The target was capsular polysaccharide biosynthesis protein.

Target sequence: MKKLIVDLDGTLTQANTSDYRNVLPRLDVIEQLREYHQLGFEIVISTARNMRTYEGNVGKINIHTLPIITEWLDKHQVPYDEILVGKPWCGHDGFYIDDRAVRPSEFASMNLEEIHQLFEKEKSCS

Starting binder sequence: SENKIDRMSDLFTKEVKERAKEVYRKAKATGETEVYSDDNGTSIKTEIRGKYAYIYVIHNGNLALIKPEVDN

This is the structural model for those sequences.
Amino acid sequence: MKKLIVDLDGTLTQANTSDYRNVLPRLDVIEQLREYHQLGFEIVISTARNMRTYEGNVGKINIHTLPIITEWLDKHQVPYDEILVGKPWCGHDGFYIDDRAVRPSEFASMNLEEIHQLFEKEKSCS
Amino acid sequence: SENKIDRMSDLFTKEVKERAKEVYRKAKATGETEVYSDDNGTSIKTEIRGKYAYIYVIHNGNLALIKPEVDN
């Protein structure tokens, strides 16, 4: 089993904006994502979108947010197998730390061997 | 294509995944949107749109969407 856990806003979209229907795609990231999907990776979109807006209410996210997400993803032909809402939001000034993460620009420009080398380099820092 | 339901996030129990497969089979058989809810916090909706099913699963405050192809 191999999966890519992919953020939505700022990763597949060019901007972190409230104009969710019209935001431009990051085509370099999406094109790379299609390549990985063809290699047999399952694609899970994991997003914090509107968690603050709806105070964590997944019922409201299901009604108001998820249809916009699927419409946008399908419009831009993003390969996805699963969408998970409810990703913890980092707040205004926070960020994610993960030893198996890459930045969207790294994902778009690096091949799988180069990405694995980043992960191996992280292991050697311990 | 039910394999994608089995592979959904481990936030969802085997029981919830089996229920989602049942709802999907009903939607596939009728071509209609099928819904399910129970007293244990599980809510499932399946819509058929072209060659895909859009399966929405809520269980214990978790929400996922799974998009399997209908033709298997």

All structures and binding effects described here, however plausible, were computed rather than measured.

## Design 1: A64L

In the starting binder, A64 on strand 4 only grazed target E82, I83 and L84. With A64L, predicted affinity decreased. The leucine packed against target E82 and L84, but binder R7 lost its backbone hydrogen bond to target K3 and its packing on target E42, while binder S9 left target L84. The added bulk may have displaced these neighbors.

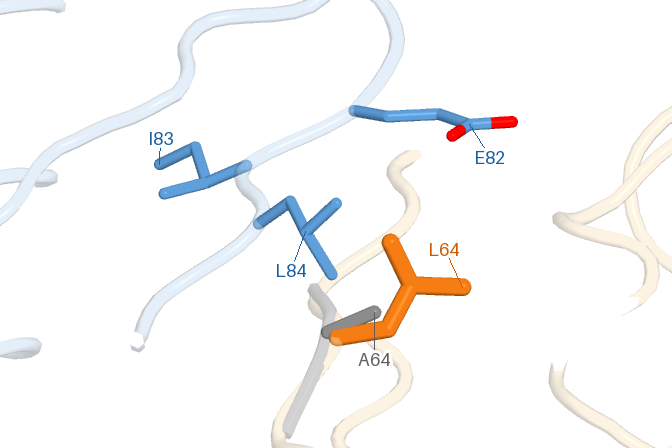
A64L beside target E82, I83 and L84, with the old side chain gray, the new one orange and target residues blue. Dashes in these pictures mark polar contacts in a single prediction; the text counts only contacts that most of the models share.

## Design 2: R7W+A64D+K67F

Besides changing A64, this design replaced two salt-bridging residues: helix 1's R7, paired with target E42, and strand 4's K67, paired with target D74. Computed binding went down sharply, and the binder could not be placed reliably. Removing two positive charges and adding a negative one probably suited this acidic surface poorly.

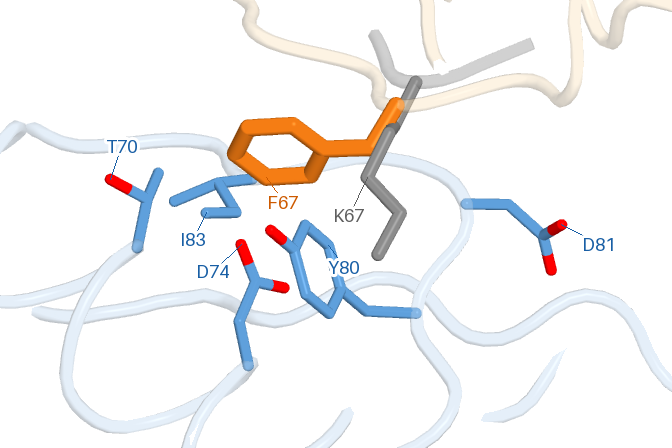
K67F laid onto the earlier design's pose, with target T70, D74, Y80, D81 and I83.

## Design 3: I66V

Binder I66, on strand 4, lightly brushed target D81 and E82. Shortening it was predicted to be beneficial, and this design became the current lead. The valine packed against target E82, perhaps fitting more easily while keeping the branched shape that favors strands.

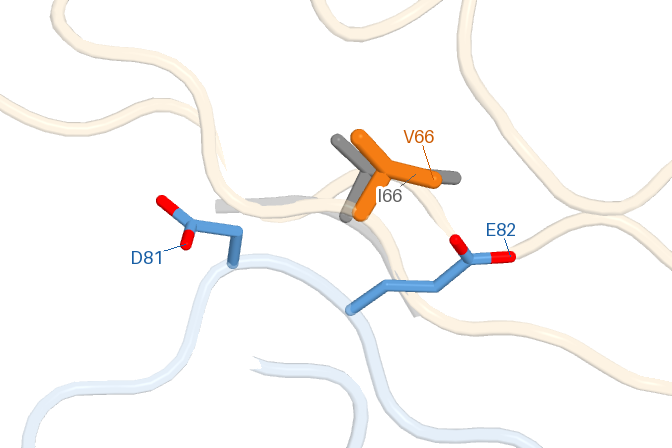
I66V beside target D81 and E82.

## Design 4: L63T+A64S+P68L

On strand 4, L63 nestled among target V58, I61, N62, L66 and V85 and paired with the V85 backbone. Binder A64 made marginal contact, and P68 none that lasted. Predicted affinity decreased relative to the current lead. T63 hydrogen-bonded to target N62 and S64 to target E82, but the threonine packed only against target V58 and V85 and lost the backbone pairing. The new polar bonds apparently did not replace leucine's hydrophobic fit.

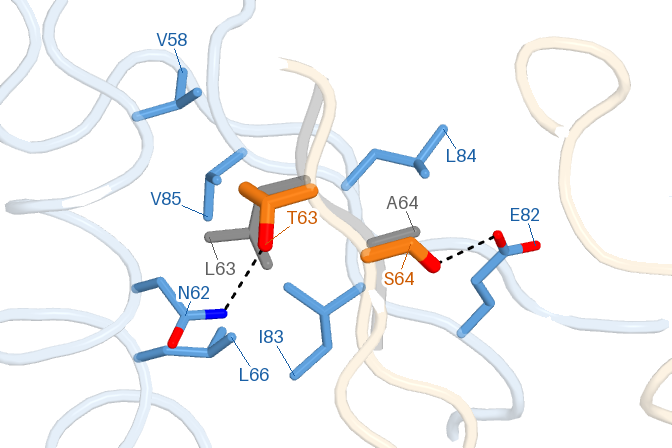
L63T+A64S with target V58, N62, E82 and V85.

## Design 5: F12L+L65N+K67R

Binder L65, on strand 4, lay against target L66 and I83 and paired with the I83 backbone. K67 bridged to target D74, while the binder's loop residue F12 had no stable partner. The combination was predicted to be strongly deleterious, leaving no dependable pose. A polar asparagine in a hydrophobic site was a plausible cause, though it was not tested alone.

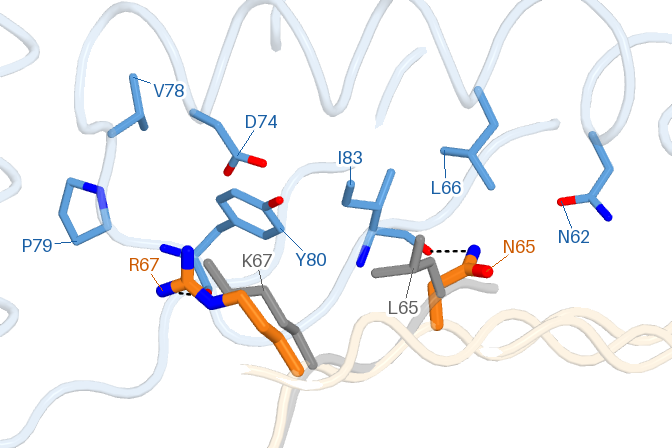
L65N+K67R with target L66, D74, Y80 and I83.

## Design 6: M8A+A64M+K67M

Binder M8, in a loop, and A64 both skimmed target E82. K67 rested against target Y80 as well as bridging to D74. Computed binding went far down, and the model settled on no clear complex. Methionine is long like lysine but uncharged, so losing the salt bridge may have contributed.

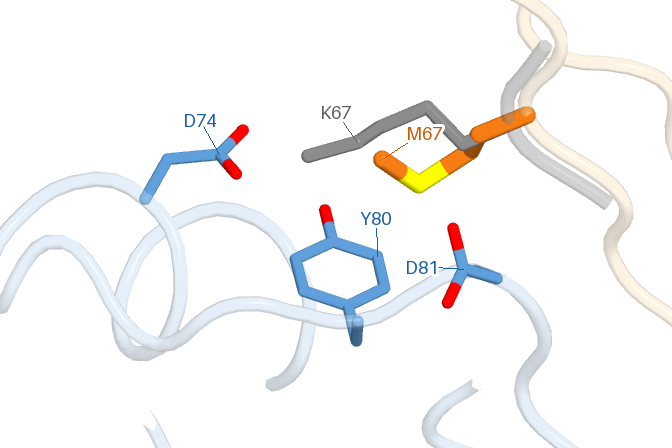
K67M laid onto the earlier design's pose, with target D74, Y80 and D81.

## Design 7: R49K+Y54R+L63R

Strand 2's R49 grazed target T70, strand 3's Y54 hydrogen-bonded to target D74, and binder L63 filled the hydrophobic patch around target V85. A large decrease in predicted affinity followed, with no reliable placement. Burying arginine's charge in that patch was likely costly, although the other mutations could have mattered too.

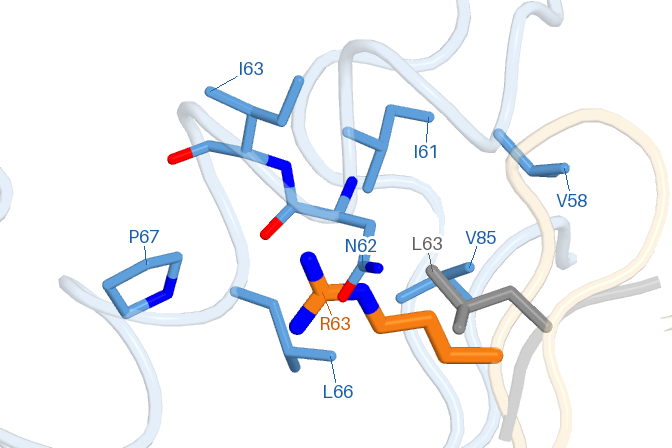
L63R laid onto the earlier design's pose, among target V58, I61, N62, L66 and V85.

## Design 8: M8R+K51D+I58Y

Binder I58, on strand 3, leaned on target N62, while the binder's loop residues M8 and K51 made little or no contact. These mutations were predicted to be highly deleterious. The pose became uncertain, so contacts offered no explanation, though tyrosine may have been too large for the site.

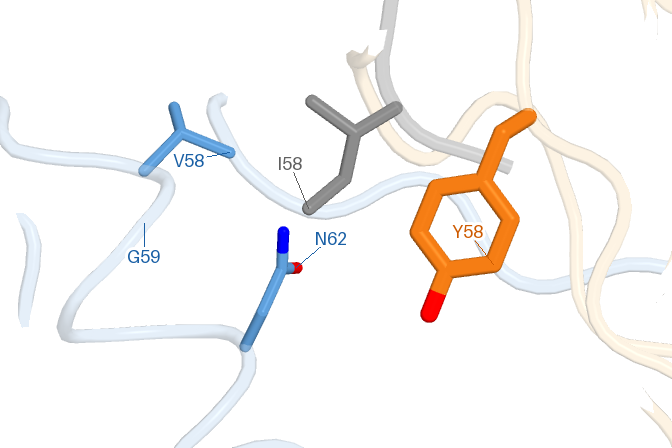
I58Y near target V58, G59 and N62.

## Design 9: S9N+L63G+L65F

The binder's loop residue S9 made a backbone hydrogen bond to target E82 and touched target L84. Its L63 and L65 supplied much of the hydrophobic contact. Predicted affinity decreased steeply, and no convincing pose emerged. Glycine probably left the hydrophobic patch empty and loosened strand 4.

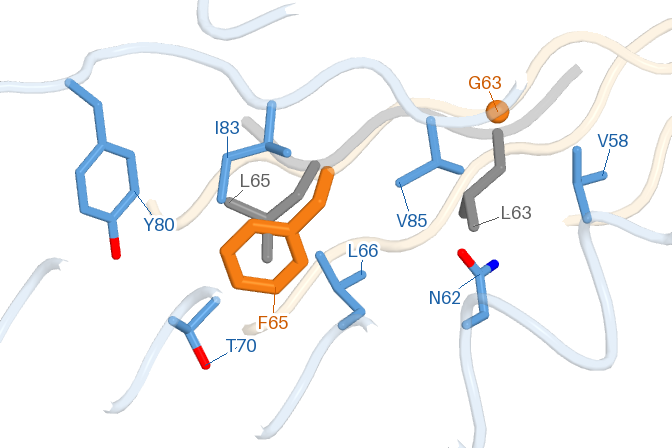
L63G+L65F with target V58, L66, Y80, I83 and V85.

## Design 10: K4A+I58Y+L63F

Helix 1's K4 formed a salt bridge with target D81, and binder I58 and L63 both met target N62. Computed binding went down markedly. The bridge vanished, and Y58 merely brushed target V58. F63 kept target N62, L66 and V85 but lost V58, I61 and the backbone pairing, suggesting that rings fitted less well than branched chains.

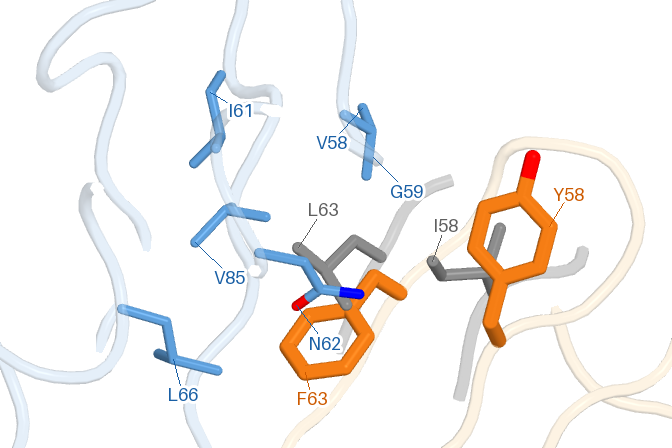
I58Y+L63F with target V58, I61, N62, L66 and V85.

## Design 11: K4H+G61A+L63Q

Binder K4 paired with target D81, the loop residue G61 grazed target V58, and L63 occupied the hydrophobic patch. Changing all three greatly decreased predicted affinity and left the binder's position unresolved. A polar glutamine in the patch and a mostly uncharged histidine in the salt bridge could each have hurt.

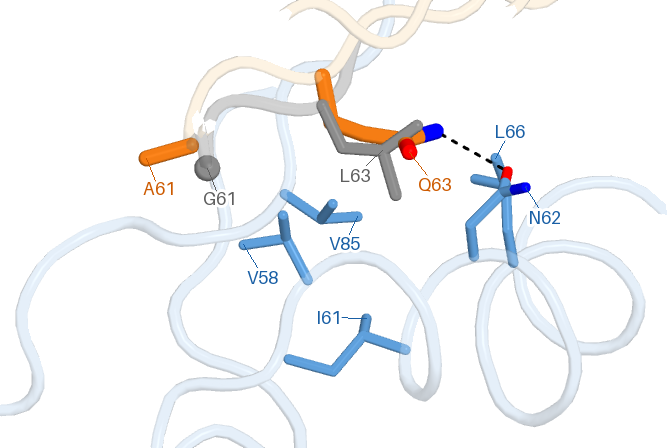
G61A+L63Q with target V58, I61, N62, L66 and V85.

## Design 12: Y56D+L65F+K67R

Strand 3's Y56 and strand 4's L65 both covered target L66, while K67 bridged to target D74. Computed binding went down. F65 additionally reached target T70 and Y80, and R67 kept the salt bridge but lost the backbone bond to target D81. D56 hardly met the target, and binder L63 slipped off target I61. These losses seemingly outweighed the extra packing.

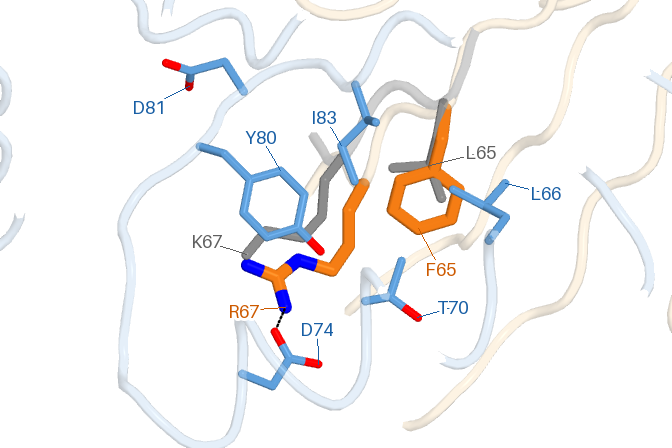
L65F+K67R with target L66, T70, D74, Y80, D81 and I83.

## Design 13: S9K

Binder S9 sat against target E82 and L84. This single mutation was predicted to be strongly deleterious. Lysine kept both contacts, but binder R7 lost its backbone hydrogen bond to target K3. The longer side chain may have shifted the loop, although that one loss hardly explained so large an effect.

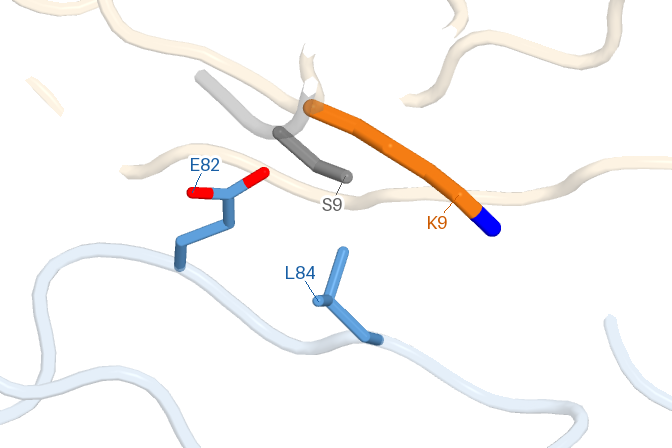
S9K beside target E82 and L84.

## Design 14: N3D+H59W+E69D

Binder N3 on helix 1, H59 on strand 3 and E69 on strand 4 all lacked lasting target contacts. Predicted affinity increased, and these mutations joined I66V in the current lead. None of the new residues engaged the target steadily, and binder V66 stopped packing against target E82, so the contacts did not explain the gain.

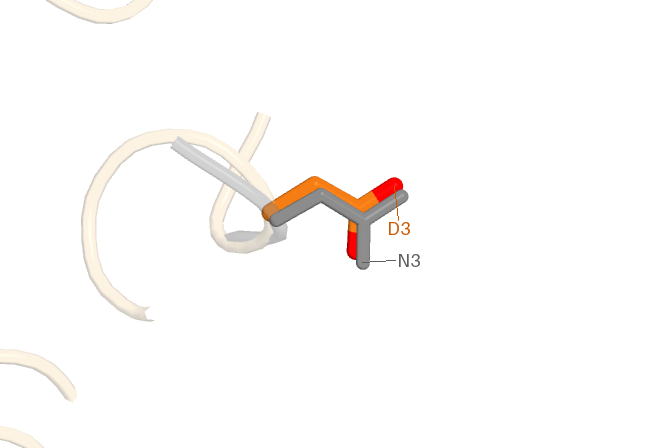
N3D, with no target residue close enough to be drawn.

## Design 15: L63T

Binder L63 still contacted target V58, I61, N62, L66 and V85. With threonine as the only change, computed binding went down sharply. As in design 4, it hydrogen-bonded to target N62 but packed only against V58 and V85, without the backbone pairing. This isolated the position's importance and suggested that it needed leucine's hydrophobic reach.

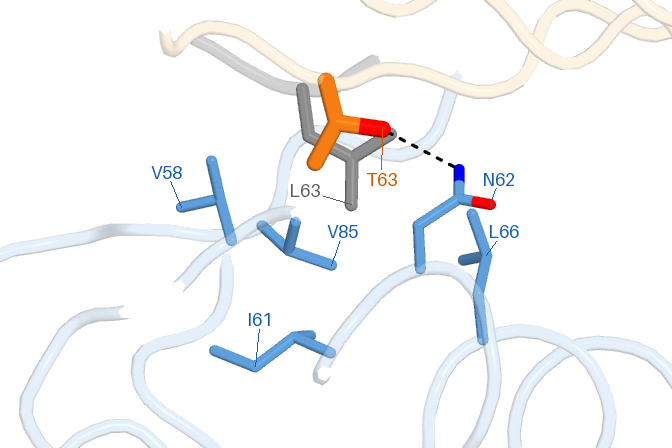
L63T among target V58, I61, N62, L66 and V85.

## Design 16: M8Q+S9G+L65I

Binder M8 and S9 lay by target E82, and L65 rested on target L66 and I83. Predicted affinity decreased greatly, with no trustworthy pose. Glycine may have made the loop too flexible, or isoleucine's different branching may have spoiled the fit. The design could not separate these possibilities.

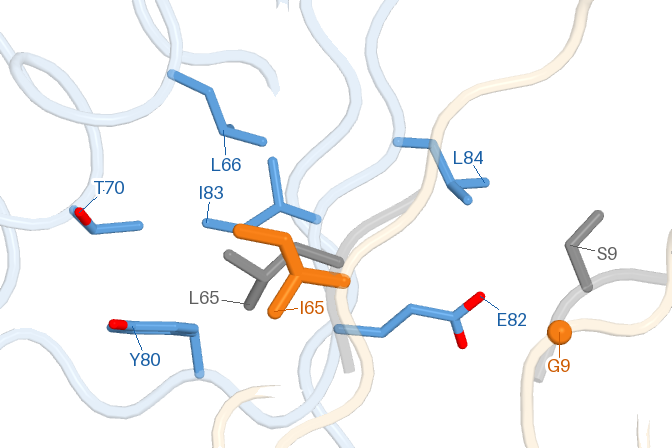
S9G+L65I with target L66, E82, I83 and L84.

## Design 17: I58Y+L63F+A64V

Binder I58 and L63 shared target N62, while A64 skimmed target E82 through L84. The set was predicted to be severely deleterious. Y58 only grazed target V58 and G59, and F63 again lost its backbone pairing. V64 packed against target E82 and L84 as binder S9 lost target L84, echoing design 1 and hinting that the two positions competed for space.

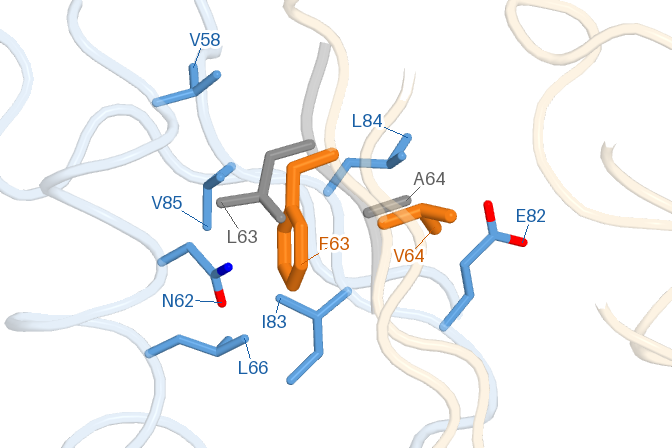
L63F+A64V with target N62, L66, E82, L84 and V85.

## Design 18: I58V+L63D+L65M

Together, binder I58, L63 and L65 covered the surface around target N62, L66, I83 and V85. Computed binding went down steeply, and the complex could not be modelled with confidence. Aspartate was the likeliest cause, since burying a charge among hydrophobic residues is costly, but all three changes could have contributed.

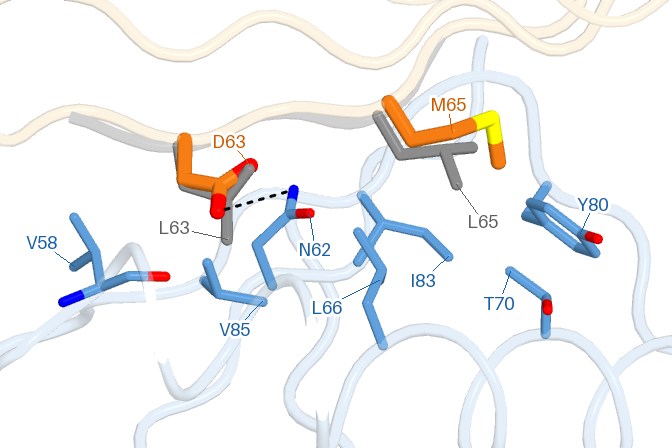
L63D+L65M with target V58, N62, L66, I83 and V85.

## Design 19: T13P+K45R+P68I

Binder T13 in a loop, K45 on strand 2 and P68 on strand 4 had no consistent target partners. Computed binding went up, making this the current lead. Only R45 reached the target, just brushing its N62, so contacts explained little. Adding proline to a loop and removing it from a strand may have steadied the binder's fold.

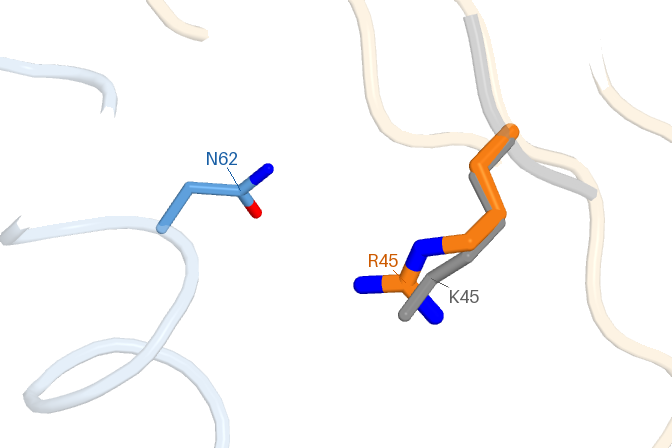
K45R near target N62.

## The best design

Design 19 was the best overall, carrying N3D+T13P+K45R+H59W+I66V+P68I+E69D. Its predicted affinity was far above that of the starting binder, and its confidently modelled interface kept the original contacts.

Final binder sequence: SEDKIDRMSDLFPKEVKERAKEVYRKAKATGETEVYSDDNGTSIRTEIRGKYAYIYVIWNGNLALVKIDVDN

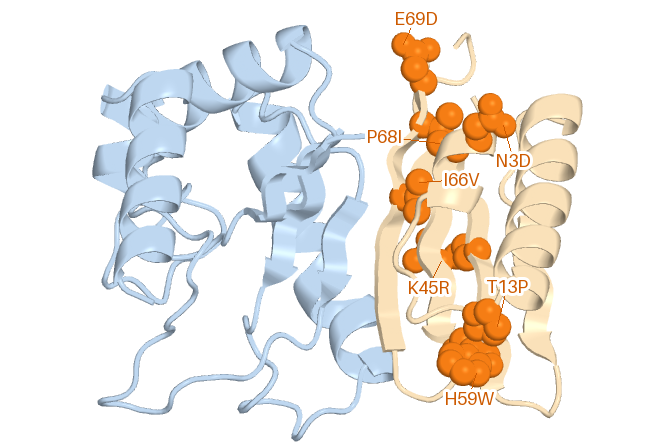
The final complex, with the target pale blue, the binder pale orange and side chains that differ from the start as orange spheres.

## What this target wants

The predictions favored a binder strand whose positions 63, 65 and 67 paired with the backbone of target V85, I83 and D81, respectively. Leucine at binder position 63 had the clearest support, as every design replacing it fared worse. Evidence from combined mutations also favored leucine at 65 against target L66 and I83, and lysine at 67 for target D74.

Around that strand, the favored designs kept positive K4 and R7 opposite target D81 and E42, a small S9 by target L84, Y54 hydrogen-bonded to target D74, and Y56 and I58 packed against target L66 and N62.

The predictions argued against polar, charged, aromatic or glycine replacements at binder position 63, larger side chains at 9, 58 or 64, and removal of the salt bridges. Computed gains came from keeping the central contacts intact while changing positions at or beyond the edge of the interface.